A binder for this site on the bacterial protein HicB faces a mixed chemical problem. The surface combines strands, helices and loops, and its hydrophobic side chains lie among acids and bases. Covering the oily parts is generally favorable, but any polar group that loses its water along the way needs a new partner.

The HicB sequence is: MNDMMQYKDYFGSIHYNDEDKIFYGQVEYIRSLISFEGEDVVSLRASFEEAIDDYLALCEEKGIEPEKPFKGSFNVRVGSQLHRQAALFAQRRGMNLNKLVTDALERYLKAESLENV

The starting antibody Fv is: VH: QVQLQQSGPRLVRPSQTLSLTCAISGDSKRSPRIYWSWIRQSPSRGLEWLGRTNFRFPGRNDYAVSVKSRITVNPDTSRNQFTLQLNSVTPEDTALYYCARALFSGPVAEGATFDYWGQGTLVTVSS VL: QSALTQPASVSGSPGQSITISCTGTSSVDLGDYDVNWYQQHPDKAPKVLLYETNKRASGVSSRFSGSKSGNTASLTISGLQAEDQADYHCSSLDSDNLAVFGGGTKLTVL

Here is the predicted structure of the unmutated complex.
């Protein structure tokens, strides 16, 4: 994962615009549009944390559950043949399909060492 | 004030790519909260938002589900303009196309106000 | 199948008040997001009329007002005038923060 700010389990990107001489970013991995900017590291960080706190307060005020990054659920299309093979395999092992997919992803990611980037 | 001037062809054949350009002039301010959008209008579907881009975050574009597989919106910072490309068009893509500026208030978006619109371009998709 | 539902047409006589509704569908809960209104005269681009549900854009007459209750927003035009004859569009965000529009309402001034 590239260098990002983290606050209350949210991730903030960091960019620089030379024309305006300003640092800026947005909250990543959620659909909500949350952006911030600052003239230096301290003010950029403060703006990021304030934007997150404002978002959470707004969600509470409106009765909306805050969107969270990496909810652990996503959709894929694996084709009917692989889907059938995975479902039958999981049934034979006494496990559900979600568990099979989780184990497969964990094994693949460990084998590829993607987290050391 | 901001002005949006559209250009591009008015007739496109089925299966081709529809390409439109929106030039931005006036005292536009670049901001993380200002997005540049394409919206189309037809008698059968009314106004239909297609997608948006942001000059500060050009890699984070959002597109309507109905066109997501065929659409690209590209910002062009050096020319202060942005483009629409819609691939594999059919007669159902015949519409009046607008570009518009979307202003999101505050750091957290609760709504988008389309406060400046281009003049519109009627694009016909026909053989 | 617009994400927001509006009546196809409304009509009124000069001097009367009329109301145009905008109701969220399965993907849009208007209670959670701002609602904007646009006025569109024939052969013209839409022009923002109301934003943040009830705030008038610069230069918009106080005859135009907006409100929201639950999943329904309303545009009210009081003291109806001939120049109010136009199409009216509502817009908001869906649950994925994508912009959505209603199907539009044609206002006829009789």
């Amino acid at each position: 994962m590239n260098d990002m700010m983290q606050y209350k389990d949210y991730f903030g990107s960091i960019h620089y615009n030379d024309e305006d001489k300003i640092f800026y970013g947005q909250v990543e991995y959620i659909r909500s549009l949350i952006s911030f900017e600052g003239e230096d590291v301290v003010s950029l960080r403060a703006s990021f944390e304030e934007a997150i706190d404002d978002y959470l307060a707004l969600c509470e005020e409106k009765g909306i559950e805050p969107e969270k990054p990496f909810k652990g659920s996503f959709n894929v299309r694996v084709g009917s043949q692989l889907h059938r093979q995975a479902a039958l395999f999981a049934q034979r092992r006494g496990m559900n399909l979600n568990k099979l997919v989780t184990d497969a992803l964990e094994r693949y990611l460990k084998a590829e060492s993607l987290e050391n980037v | 004030q901001v002005q949006l001037q559209q250009s591009g062809p008015r007739l496109v054949r089925p299966s081709q790519t529809l390409s439109l350009t929106c030039a931005i002039s006036g005292d536009s301010k670049r901001s993380p909260r200002i997005y540049w959008s394409w919206i189309r209008q037809s008698p059968s579907r009314g106004l239909e938002w297609l997608g948006r881009t942001n000059f500060r975050f050009p890699g984070r574009n959002d597109y309507a589900v109905s066109v997501k597989s065929r659409i690209t919106v590209n910002p062009d910072t050096s020319r202060n303009q942005f483009t629409l490309q819609l691939n594999s068009v059919t007669p159902e893509d015949t519409a009046l196309y607008y570009c518009a500026r979307a202003l999101f208030s505050g750091p957290v978006a609760e709504g988008a106000t389309f406060d400046y619109w281009g003049q519109g371009t009627l694009v016909t998709v026909s053989s | 199948q617009s994400a927001l539902t509006q009546p196809a047409s409304v009509s009124g006589s000069p001097g009367q008040s009329i109301t145009i509704s905008c109701t969220g569908t399965s993907s849009v809960d208007l209670g959670d997001y701002d609602v904007n209104w646009y006025q569109q005269h024939p052969d013209k681009a839409p022009k923002v009329l109301l934003y943040e549900t009830n705030k008038r854009a610069s230069g918009v007459s106080s005859r135009f007002s907006g409100s929201k209750s639950g999943n329904t927003a309303s545009l009210t035009i009081s003291g109806l005038q001939a120049e109010d004859q136009a199409d009216y569009h509502c817009s908001s965000l869906d649950s994925d923060n994508l912009a959505v529009f209603g199907g539009g309402t044609k206002l006829t001034v009789l």

All structures and effects on binding described here are computed predictions, and none comes from an experiment. Antibody residues are marked VH or VL and numbered sequentially along each chain, while unmarked residues belong to HicB. Each design is built on the running best, initially the starting Fv, and compared with it.

What does VH R52V, in CDR-H2, do to binding? It is predicted to weaken binding greatly. The arginine only grazes L33, yet with valine the antibody has no reliable modelled placement. So small a contact does not explain the loss, though the arginine may support the antibody's own loops.

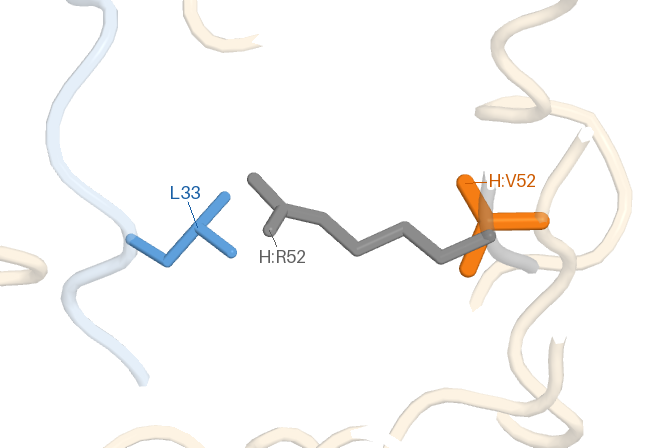
VH R52V beside L33, with the old side chain gray, the new one orange and the target's residues blue, as in all close-ups. Throughout, dashed lines are the polar contacts of just the one model drawn; a bond that most other predictions lack is treated as absent in the text.

How does VH R52G + VH F104Y fare? The pair is predicted to be very harmful. VH F104 in CDR-H3 rests against L33 beforehand, and no trustworthy complex emerges afterward. Glycine may loosen CDR-H2, or the added hydroxyl may sit poorly beside leucine, but the two effects cannot be separated.

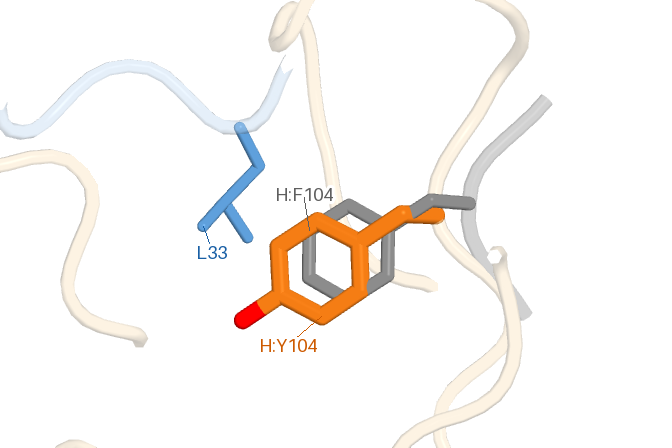
VH F104Y near L33, with the variant laid onto the earlier design's pose.

What follows from VH F57L + VH A109M? These replacements are predicted to weaken binding. In the running best, the VH F57 ring of CDR-H2 covers H15, Y24, G25 and Q26, and VH A109 in CDR-H3 forms a backbone-to-backbone hydrogen bond with L33. The variant's placement is uncertain. Leucine may cover the strands less well than a flat ring, or methionine may crowd the backbone pairing.

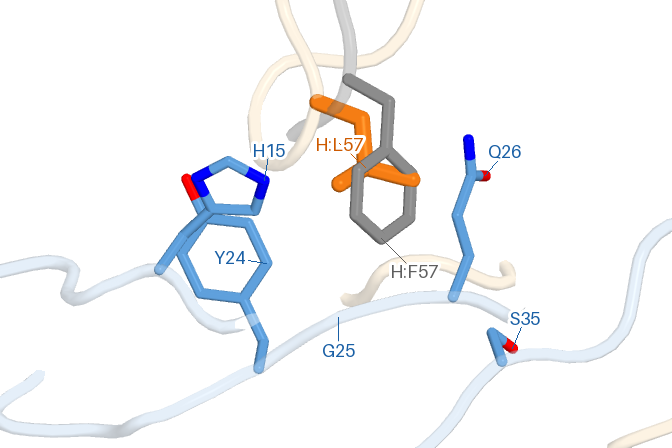
VH F57L with H15, Y24, G25, Q26 and S35.

What is the effect of VH P32F + VH R56Y? It is predicted to strengthen binding greatly, and this design becomes the running best. In CDR-H1, phenylalanine keeps proline's contacts with Y24 and E37 and adds S35. In CDR-H2, tyrosine still lies against Y24 but gives up arginine's salt bridges to D20 and E37 and its backbone hydrogen bond to Y24. Elsewhere, VH R33 gains hydrogen bonds to S35, and VH V108 reaches D54. Broader packing and new hydrogen bonds plausibly outweigh the lost charge pairs, although neither replacement can be credited alone.

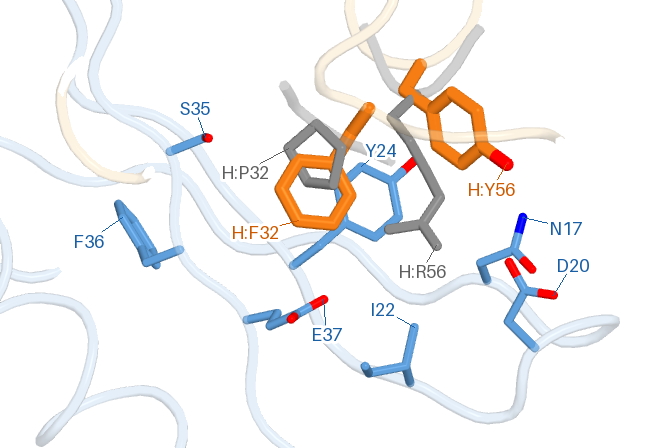
VH P32F + VH R56Y among target residues including D20, Y24, S35 and E37.

Where does VH R52A + VH P107L lead? The combination is predicted to be very harmful. Alanine has no lasting contact with HicB, while the new CDR-H3 leucine meets Y55 and L58 and loses proline's backbone pairing with S35. The antibody shifts, and VH R33 loses its bonds to S35 too. New interactions, including a salt bridge from VH R60 to E28, apparently fail to compensate.

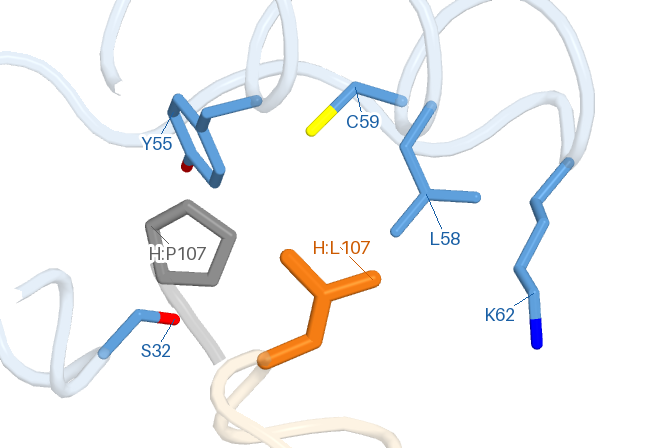
VH P107L near Y55, L58 and K62, with the old binder laid onto the new pose.

What happens with VH Y56L + VH F57W? Binding is predicted to weaken sharply. Both original rings touch Y24, and the variant cannot be placed with confidence. Leucine removes one flat surface and tryptophan enlarges the other, so either could spoil the fit against the strands.

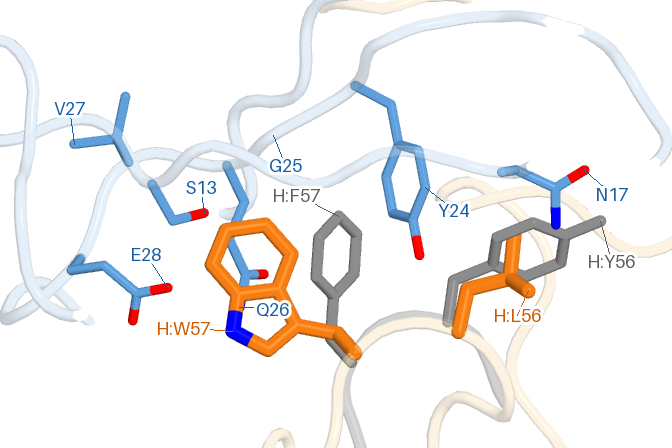
VH Y56L + VH F57W near N17, Y24, G25 and Q26, with the variant laid onto the earlier design's pose.

How do the same positions respond to VH Y56P + VH F57I? This design is also predicted to be very harmful. There is no dependable structure from which to read new contacts. Both rings that lay against Y24 are gone, and proline, which restricts the backbone and lacks an amide hydrogen, may distort the loop.

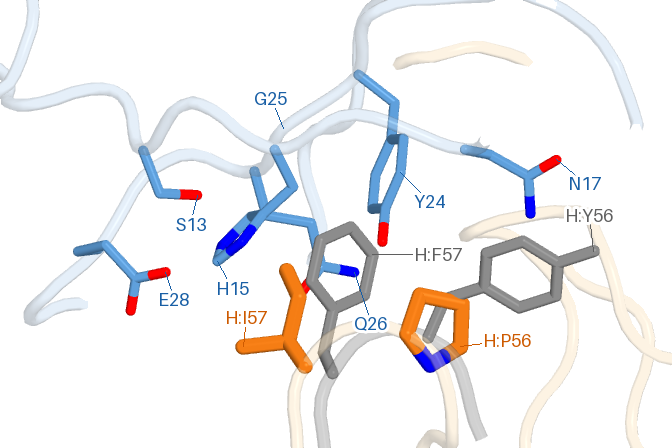
VH Y56P + VH F57I near H15, N17, Y24 and Q26.

What comes of VH Y56R + VH E110V? It is predicted to weaken binding by a wide margin. Arginine retains contact with Y24 and pairs with D20, but valine in CDR-H3 forfeits glutamate's salt bridge to K62 and merely brushes L58. VH R33 also loses its bond to the S35 backbone. The cost could lie in the missing ring, the missing acid or both.

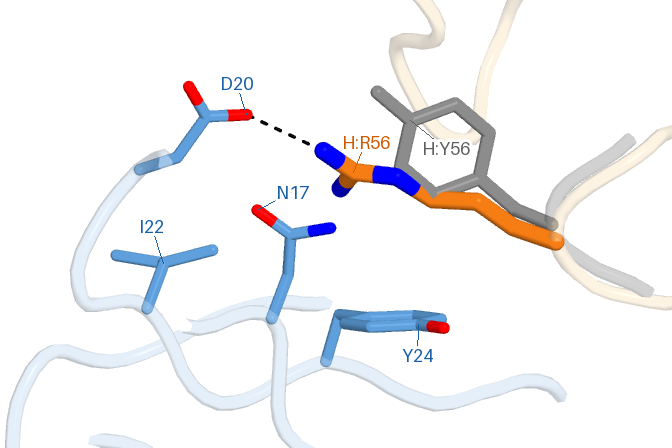
VH Y56R with N17, D20, I22 and Y24.

How does VH V108M, in CDR-H3, compare? The replacement is predicted to be harmful. Valine nestles against I34, D54, Y55 and L58, and methionine keeps all but D54. VH F32 and VH R33 lose their contacts with S35, although VH R30 and VH Y56 gain interactions with D20. A compact, branched side chain seems to seat the interface better than a long, flexible one.

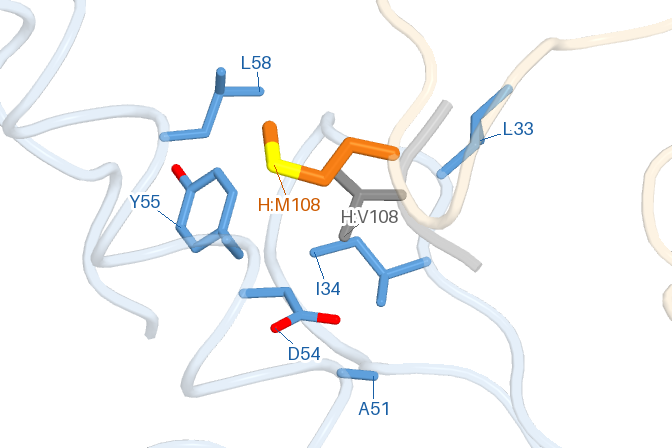
VH V108M among L33, I34, A51, D54, Y55 and L58.

What does VH R60Q + VL D32F bring? The pair is predicted to be helpful and is carried forward in the running best. Glutamine in CDR-H2 keeps the hydrogen bond to Q26 but drops arginine's bonds to the target backbone. Phenylalanine in CDR-L1 loses a backbone hydrogen bond to K62, stays against K62 and I64, and adds L58, a largely hydrophobic setting that should suit a ring. VH Y56 also gains contact with N17 and hydrogen bonds to D20 and Y24. These gains may outweigh the losses, but each replacement's share is unknown.

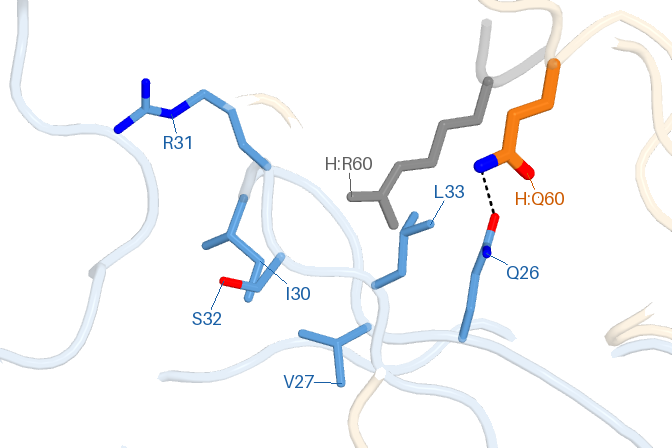
VH R60Q near Q26, V27, I30, R31 and S32.

What results from VH R52V + VL D96E? Together they are predicted to weaken binding. The longer acid in CDR-L3 preserves the salt bridge to R31, while valine loses arginine's faint touch on L33 and VL N97 also leaves that residue. Since VH R52V alone is predicted to be harmful in the starting Fv, it is the likelier cause.

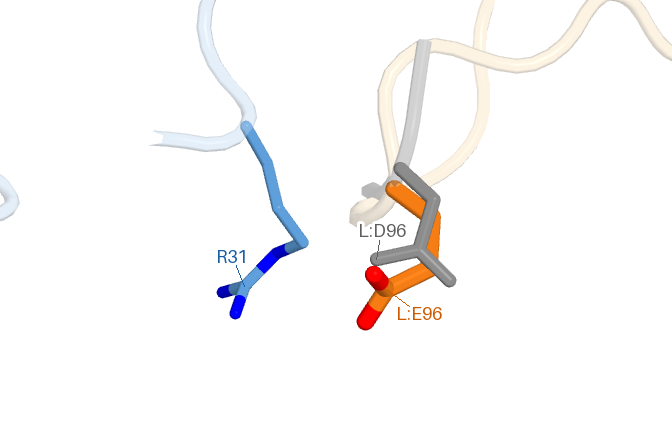
VL D96E beside R31.

How does VH Y56R + VL T53V turn out? This design is predicted to be harmful. Arginine keeps the packing and backbone hydrogen bond with Y24 but loses tyrosine's contacts with N17 and D20. The CDR-L2 position has no persistent contact with HicB before or after. That points toward the lost tyrosine, though an indirect effect of the VL replacement remains possible.

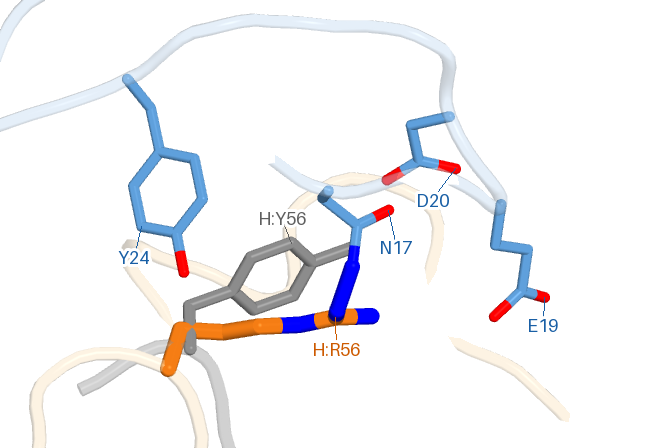
VH Y56R with N17, E19, D20 and Y24.

What difference does VH F32W make? It is predicted to weaken binding. Tryptophan reaches I22 and hydrogen bonds to E37, but gives up phenylalanine's packing against S35 and F36. VH Y56 loses N17, and VH P107 loses A51. The larger ring may displace its neighbors at a cost that the new contacts do not repay.

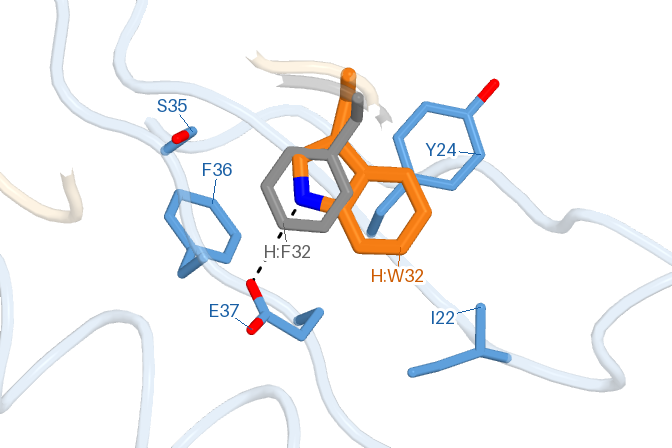
VH F32W with I22, Y24, S35, F36 and E37.

And what of VH Y35R + VH Y56R? These replacements are predicted to be very harmful. In CDR-H1, VH R35 only skims Q26 and L33, as tyrosine does, so it may bring in a charge without a partner. VH R56 keeps N17 and Y24 and forms a salt bridge with D20, while the bond from VH R33 to the S35 backbone is among the contacts lost elsewhere. Either arginine could be responsible.

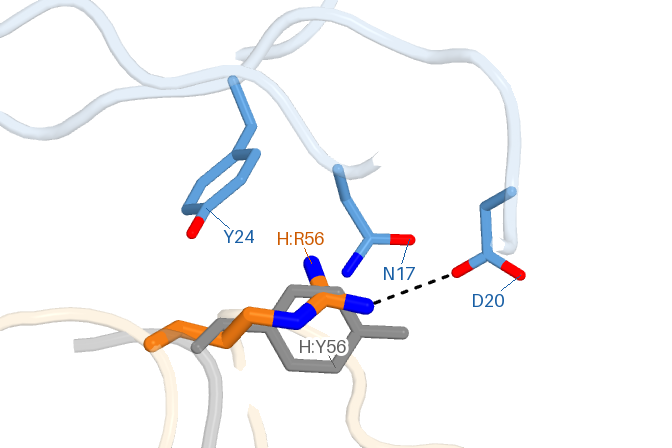
VH Y56R with N17, D20 and Y24.

How does VH F32I perform? It is predicted to strengthen binding and gives a new running best. Isoleucine holds Y24, S35 and F36 while releasing E37, and VH Y35 settles against L33 again. A branched aliphatic side chain apparently covers this patch well, perhaps while leaving the acid more open to water.

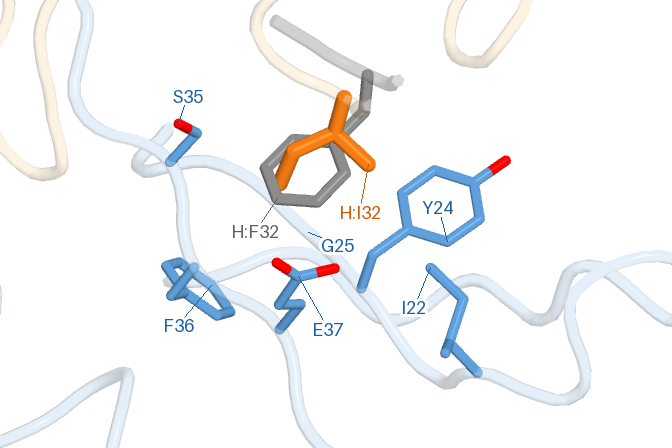
VH F32I near Y24, S35, F36 and E37.

The best design overall carries VH P32I + VH R56Y + VH R60Q + VL D32F and is predicted to bind far more strongly than the starting Fv, with a confidently modelled interface. Its sequence is: VH: QVQLQQSGPRLVRPSQTLSLTCAISGDSKRSIRIYWSWIRQSPSRGLEWLGRTNFYFPGQNDYAVSVKSRITVNPDTSRNQFTLQLNSVTPEDTALYYCARALFSGPVAEGATFDYWGQGTLVTVSS VL: QSALTQPASVSGSPGQSITISCTGTSSVDLGFYDVNWYQQHPDKAPKVLLYETNKRASGVSSRFSGSKSGNTASLTISGLQAEDQADYHCSSLDSDNLAVFGGGTKLTVL

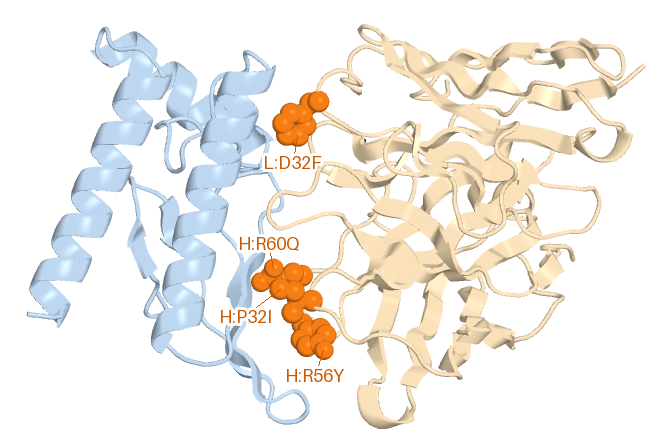
The whole final complex, with HicB pale blue, the antibody pale orange and the side chains that differ from the start as orange spheres.

Against this target, the predictions favor well-fitted packing around Y24: isoleucine at VH 32, a tyrosine at VH 56 that also hydrogen bonds to D20, and phenylalanine at VH 57. They favor keeping VH P107 and VH A109 paired with the backbone of S35 and L33, with VH R33 also bonding to S35. On the helical side, the preferred design places a compact valine at VH 108 and a ring at VL 32, the latter tested only alongside VH R60Q. Its salt bridges reach target loops, from VH R30 to E19 and D20 and from VL D96 to R31.

The predictions argue against tryptophan at VH 32, methionine at VH 108, and replacing VH R52 despite its minimal contact. On the less direct evidence of paired replacements, they also discourage exchanging the rings at VH 56 and VH 57, removing the acid at VH 110, or putting arginine at VH 35.